# Shaping a minibinder for a Rhodobacterales thioesterase domain

A proline, the second of four in a row near the N-terminus, is the landmark of this site on a thioesterase domain-containing protein from Rhodobacterales. Its ring offers a small, rigid, nonpolar surface, with a helix and a strand nearby. All structures and effects described here come from computation, not experiment.

Target sequence: MTAPPPPIVPHVQDSFVRQSMMRTIEATLLAAADGICVIRAPIGPGMRQQHGAGHAGLAFTLGDTAAGYAALSLLPPEREVMTAEIKINLLAPAIGDWLEARGEVIRAGRRLIVIRADVWALNGDQRKGIALMQGTMIPVDPA

Starting binder, 77 residues: SEEAREYFESALENIESLVRALIPDAEENGGDVDDLKAMVRRQAKVLEEFLEDPEIRKEFEKRVEEQLEKIEELRNR

The predicted pose of the binder on its target:
Amino acid sequence: MTAPPPPIVPHVQDSFVRQSMMRTIEATLLAAADGICVIRAPIGPGMRQQHGAGHAGLAFTLGDTAAGYAALSLLPPEREVMTAEIKINLLAPAIGDWLEARGEVIRAGRRLIVIRADVWALNGDQRKGIALMQGTMIPVDPA
Amino acid sequence: SEEAREYFESALENIESLVRALIPDAEENGGDVDDLKAMVRRQAKVLEEFLEDPEIRKEFEKRVEEQLEKIEELRNR
């Protein structure tokens, strides 16, 4: 990583700390600003499928969360987002010690935010793309 | 180097932002102080991985411990 990580907007950080799933998977929020979010989590013993690779569910959780926070980073603090739809293509087995997801807003409309997410498995110095995601986030009011 | 110092400052801001978010949440909803400290340490360890200069890494670890002391203060509330 040759550049400093982007900042994390406060309302995304607040959401991240309140999301118990992030604690359960031991995720770290690395970036959340300007329509981009990066999240990393270990491929822990409880996160593996029956052949020892990282479970597709872990990849989905990281990618969906990164895409949602990418969208949330463009919204004012009183708004939230929900996933309306998100598709995942599992491109390769998740071999390594970590998964890292990067969510990115493709287009922010008033009612719909189109997003993508990419997921990599980190194995020592190797970084291999293991999933590609695209979907739609809906901005919502909390009350 | 200048790039290493810039990364240090960004990484430290990341940790400070996490601690600023954790404290009000813990005051409202409770939480095990040791678990909260583990969360901060886990984040710091990920960020520290990219600090190649030993002196900068040592300084980062010191600043992270200062943040962990703020979390420790929750134990007395």

The binder meets the target with two helices. Each design modifies the running best, initially this starting binder, and is compared with it.

## Leu18Phe and Ala21Asn

Predicted affinity after Leu18Phe and Ala21Asn: reduced. In the starting binder, both helix 1 residues rest against target Gln13, and Ala21 also touches target Val17. The variant cannot be placed reliably on the target. Extra bulk or polarity may disturb this helix-to-helix fit, and neither swap is kept.

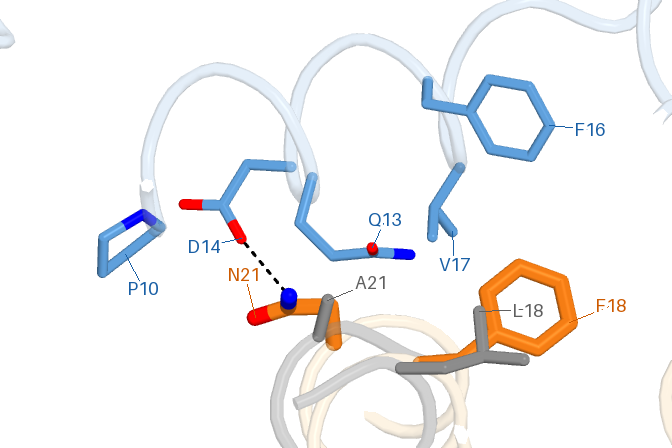
Ala21Asn and Leu18Phe near target Gln13, Phe16 and Val17, with old side chains gray, new ones orange and target residues blue. Only one of the repeated predictions is pictured each time, with dashes for its possible hydrogen bonds; some don't hold up in repeat predictions, and the text doesn't count them.

## Tyr7Phe and Val46Ser

After Tyr7Phe and Val46Ser, the binder is predicted to bind more loosely. Binder Tyr7, in helix 1, lies against target Pro4 and Pro5, while Val46, in helix 2, meets target Leu30, Arg40 and Trp98. One swap removes a hydroxyl and the other gives up nonpolar surface. No dependable binding mode emerges to tell their effects apart, and both are dropped.

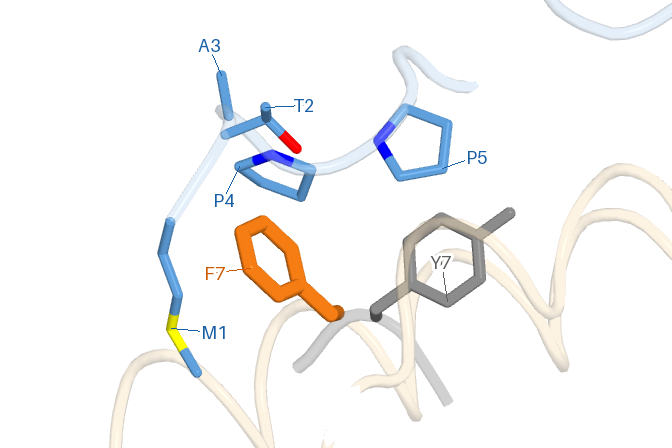
Tyr7Phe beside target residues Met1 through Pro5.

## Ser10Ala and Asp25Glu

For the Ser10Ala and Asp25Glu variant, we'd expect stronger binding than the running best's. In helix 1, Ala10 keeps serine's contact with target Pro5, and its methyl plausibly suits the nonpolar ring. Asp25's salt bridge to target Arg23 disappears, with the longer Glu25 lying against target Val17 and Arg18 instead.

Binder Tyr7 trades its Pro5 contact for a hydrogen bond to the target's Thr2 backbone, and binder Val46 reaches target Thr28. Neither swap can be credited alone, and both carry forward.

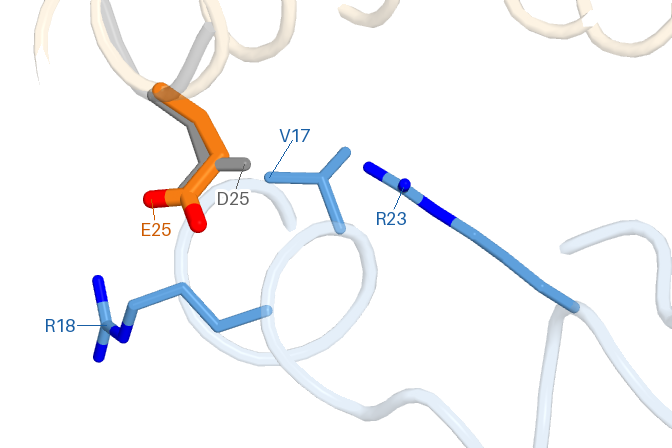
Asp25Glu with target Val17, Arg18 and Arg23.

## Gln43Leu

Swap in Gln43Leu and the model gives a stronger binder. In helix 2, Gln43 touches target Thr28 and hydrogen-bonds to the backbone of target Leu29. Leucine keeps only the Thr28 contact, suggesting that a compact nonpolar fit is worth more here than that bond.

The surroundings adjust too. Binder Asn14 moves its hydrogen bond from the target backbone at Leu29 to Pro6, and binder Arg42 gains one to the target's Glu26 backbone. Binder Tyr7 leaves target Thr2 and Ala3 and regains Pro5. Leu43 joins the running best.

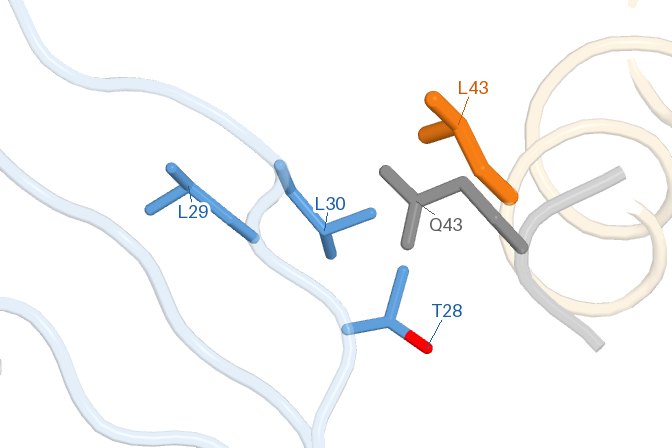
Gln43Leu with target Thr28, Leu29 and Leu30.

## Glu3Ala and Leu43Lys

Carrying Glu3Ala and Leu43Lys, the binder is expected to be much weaker than the running best. Glu3, early in helix 1, has no lasting target contact, whereas binder Leu43 leans on target Thr28. The variant's placement is uncertain, but the cost of burying lysine's charge makes it the likelier culprit. Both swaps are discarded.

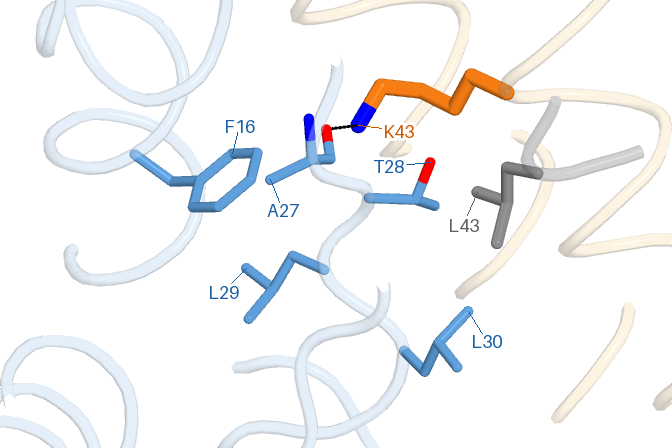
Leu43Lys near target Phe16, Thr28, Leu29 and Leu30.

## Tyr7Trp and Leu18Gln

With Tyr7Trp and Leu18Gln, binding is expected to fall sharply below the running best's. A larger ring replaces the tyrosine at target Pro4 and Pro5, and a polar amide replaces the leucine at target Gln13. Either could spoil the fit of helix 1, but no trustworthy complex is obtained. Neither stays.

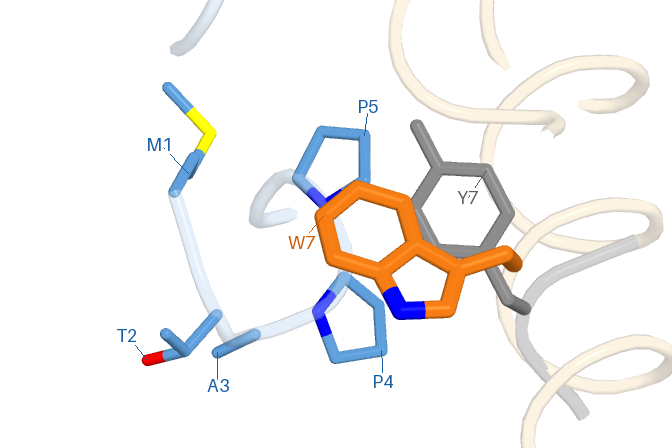
Tyr7Trp beside target residues Met1 through Pro5.

## Ala10Ser and Leu18Phe

Predicted affinity after Ala10Ser and Leu18Phe: greatly reduced. Binder Ser10 only grazes target Pro5, while Phe18 extends leucine's contact with target Gln13 to Phe16 and Val17. Binder Glu49 gains a salt bridge to target Arg40, but binder Asn14 loses its bond to the target's Pro6 backbone. A looser hold on the prolines may outweigh the added contacts, and the pair is set aside.

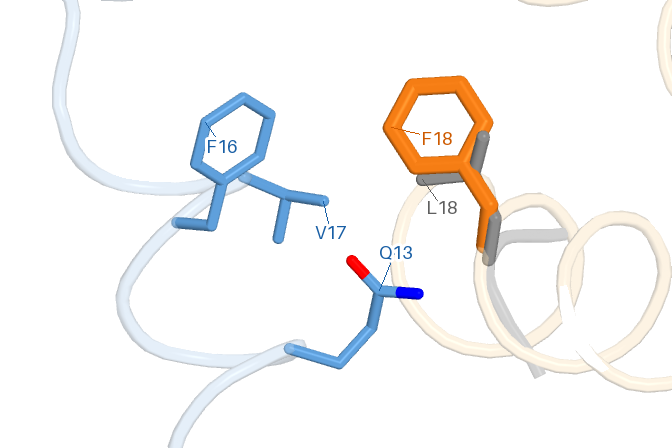
Leu18Phe with target Gln13, Phe16 and Val17.

## Leu18Glu

After Leu18Glu, the binder is predicted to bind far more loosely. Binder Leu18 sits against target Gln13, and the glutamate variant has no well-defined position on the target. Although glutamine is polar, nearby target Phe16 and Val17 probably make this a poor place for a charge. Leucine stays.

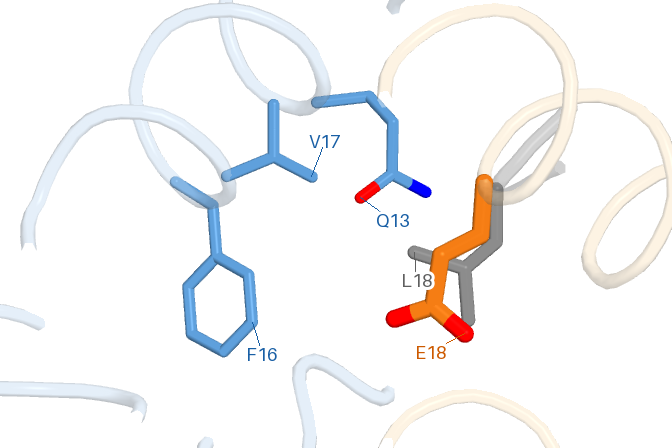
Leu18Glu with target Gln13, Phe16 and Val17.

## Ser17Lys and Leu47Ala

For the Ser17Lys and Leu47Ala variant, we'd expect much weaker binding than the running best's. Ser17, in helix 1, just brushes target Ile8 and Gln13, and Leu47, in helix 2, contacts target Pro5. Lysine could crowd the first spot and alanine leave a gap at the second, though the variant's arrangement is too uncertain to say. Both are dropped.

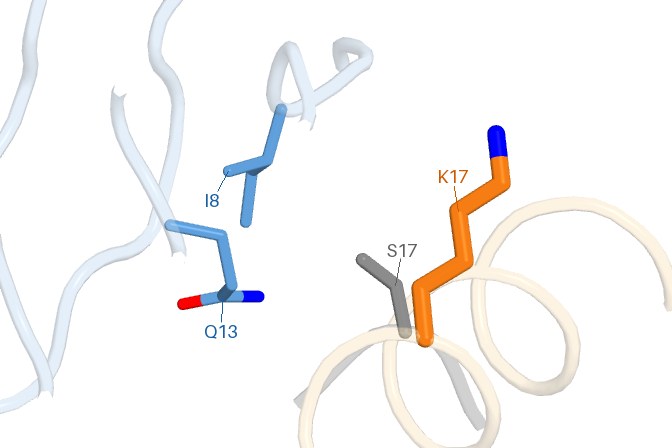
Ser17Lys near target Ile8 and Gln13, with the variant overlaid on the earlier design's pose.

## Ala10Ile and Ala21Lys

Swap in Ala10Ile and Ala21Lys and the model gives a far weaker binder. Binder Ala10 faces target Pro5, and binder Ala21 faces target Gln13 and Val17. These methyl groups may occupy spaces too tight for larger side chains. The variant finds no convincing placement, and both alanines remain.

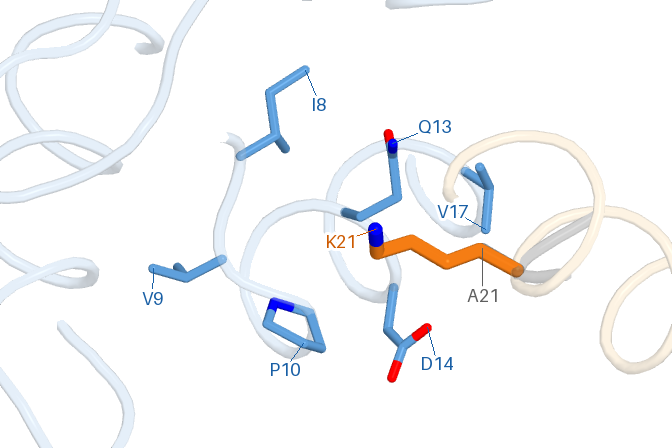
Ala21Lys near target Pro10, Gln13, Asp14 and Val17, with the variant overlaid on the earlier design's pose.

## Tyr7Phe and Leu47Pro

Carrying Tyr7Phe and Leu47Pro, the binder is expected to be much weaker than the running best. Both original residues touch target Pro5, and the variant cannot be positioned reliably. Proline lacks a backbone NH and may distort helix 2, so this says little about the tyrosine's hydroxyl. Neither swap is kept.

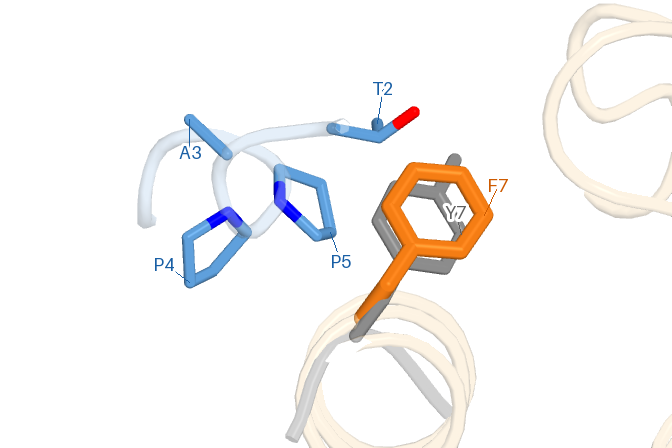
Tyr7Phe beside target Thr2 through Pro5, with the variant overlaid on the earlier design's pose.

## Glu3Trp and Leu22Phe

With Glu3Trp and Leu22Phe, binding is expected to drop steeply from the running best's. Unlike glutamate, binder Trp3 reaches target Thr2, Ala3 and Pro4. Farther along helix 1, Leu22's contact with target Val17 gives way to Phe22's glancing touch on Val17 and Arg23.

Binder Ser17 gains a hydrogen bond to target Gln13, and binder Glu49 a salt bridge to target Arg40. However, binder Asn14 and Arg42 lose their bonds to the target backbone, and binder Glu25 leaves Val17. These losses seem to dominate, and both swaps are discarded.

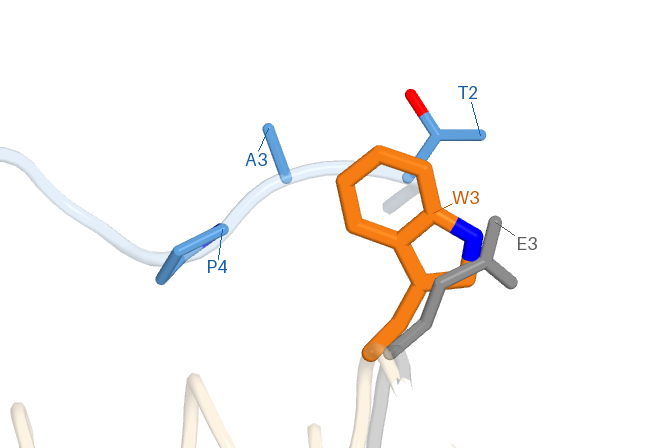
Glu3Trp with target Thr2, Ala3 and Pro4, with the old binder overlaid on the new pose.

## Asn14Tyr

Predicted affinity after Asn14Tyr: greatly reduced. Asn14, in helix 1, hydrogen-bonds to the backbone of target Pro6 and rests against target Ile8. Tyrosine is probably too large to reproduce the short amide's geometry, and the variant yields no dependable complex. Asparagine stays.

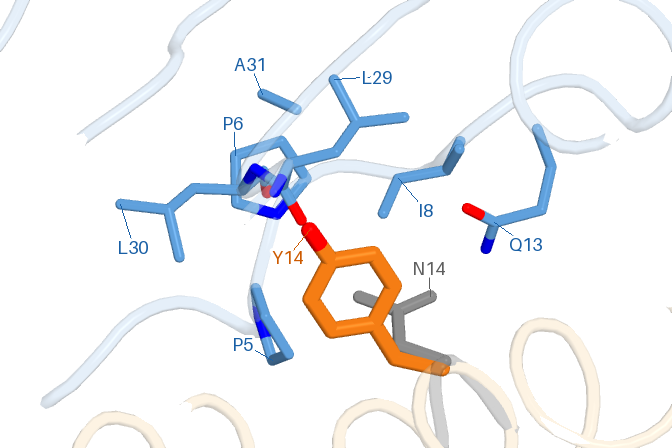
Asn14Tyr near target Pro6, Ile8 and Leu29, with the variant overlaid on the earlier design's pose.

## Leu47Phe

After Leu47Phe, the binder is predicted to bind more loosely. Both binder side chains touch target Pro5, so the contacts do not explain the difference. Leucine may simply fit the space better, and it is retained.

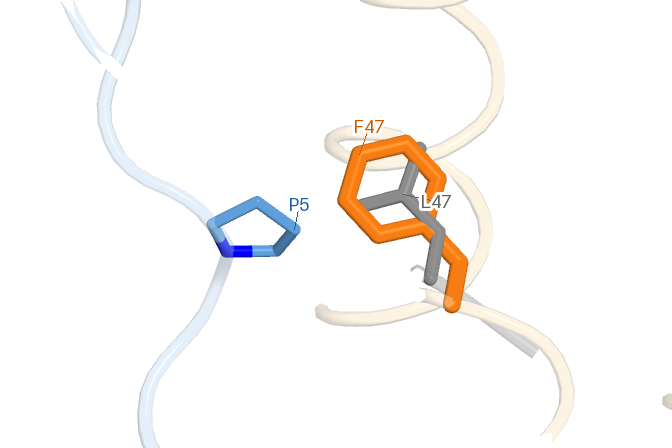
Leu47Phe against target Pro5.

## Leu43Trp

For the Leu43Trp variant, we'd expect far weaker binding than the running best's. Binder Leu43 fits against target Thr28, whereas the tryptophan variant's placement is unresolved. Together with the glutamine and lysine designs, this suggests that the position needs moderate size as well as nonpolar character. Leucine stays.

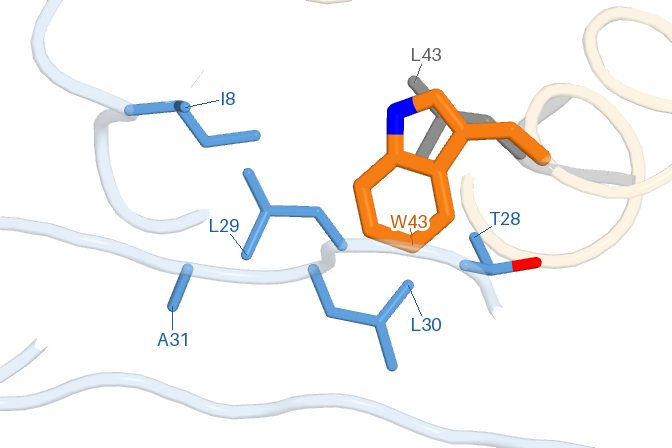
Leu43Trp near target Ile8, Thr28, Leu29 and Leu30, with the variant overlaid on the earlier design's pose.

## Glu25Val and Phe50Ala

Swap in Glu25Val and Phe50Ala and the model gives a stronger binder. Binder Glu25 touches target Val17 and Arg18; valine keeps just Arg18, perhaps using the nonpolar stretch of its side chain. In helix 2, Phe50 has no lasting contact in the running best, but Ala50 meets target Met1. Binder Met39 also gains target Val17. Smaller side chains may let the surfaces settle together, though the two effects cannot be separated. Both carry forward.

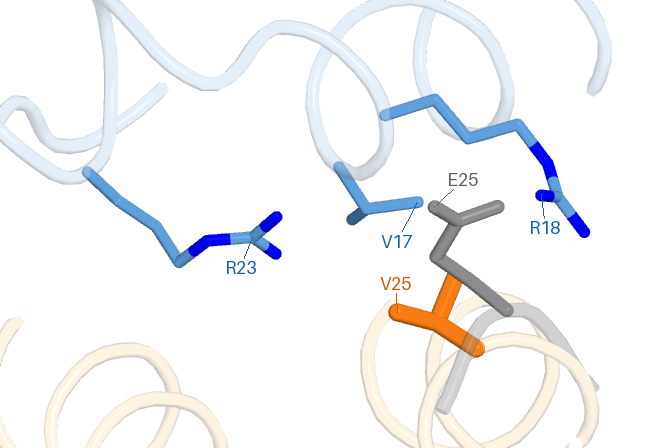
Glu25Val with target Val17, Arg18 and Arg23.

## What this target wants from a binder

The best design combines Ser10Ala, Asp25Val, Gln43Leu and Phe50Ala. Its modelled interface is well defined, and it is predicted to bind far more strongly than the starting binder.

Final binder: SEEAREYFEAALENIESLVRALIPVAEENGGDVDDLKAMVRRLAKVLEEALEDPEIRKEFEKRVEEQLEKIEELRNR

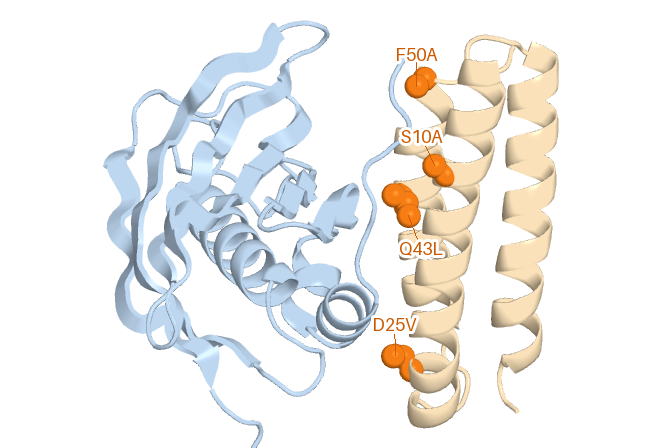
The final complex, with the target pale blue, the binder pale orange and side chains that differ from the start as orange spheres.

At the target's prolines, the predictions favor binder Tyr7, a small Ala10 and an aliphatic Leu47 around Pro5, with Asn14's short amide bonding to the Pro6 backbone. Along the target's helix, they favor modest nonpolar side chains: binder Leu18, Ala21, Leu22 and Met39 over Gln13, Phe16 and Val17, with Val25 and a Glu28 salt bridge at target Arg18. At the strand, they favor binder Leu43 on Thr28 and Val46 on Leu30, with Arg42 bonding to the neighboring Glu26 backbone.

Swaps made singly argue against glutamate at binder position 18, large aromatics at 14, 43 and 47, and glutamine at 43. Paired swaps suggest, less firmly, avoiding bulk at 10, 21 and 22, charge at 43, and shortened or helix-breaking residues at 47. Overall, the predictions favor a close, mostly nonpolar fit that preserves the hydrogen bonds to the target's loop backbone.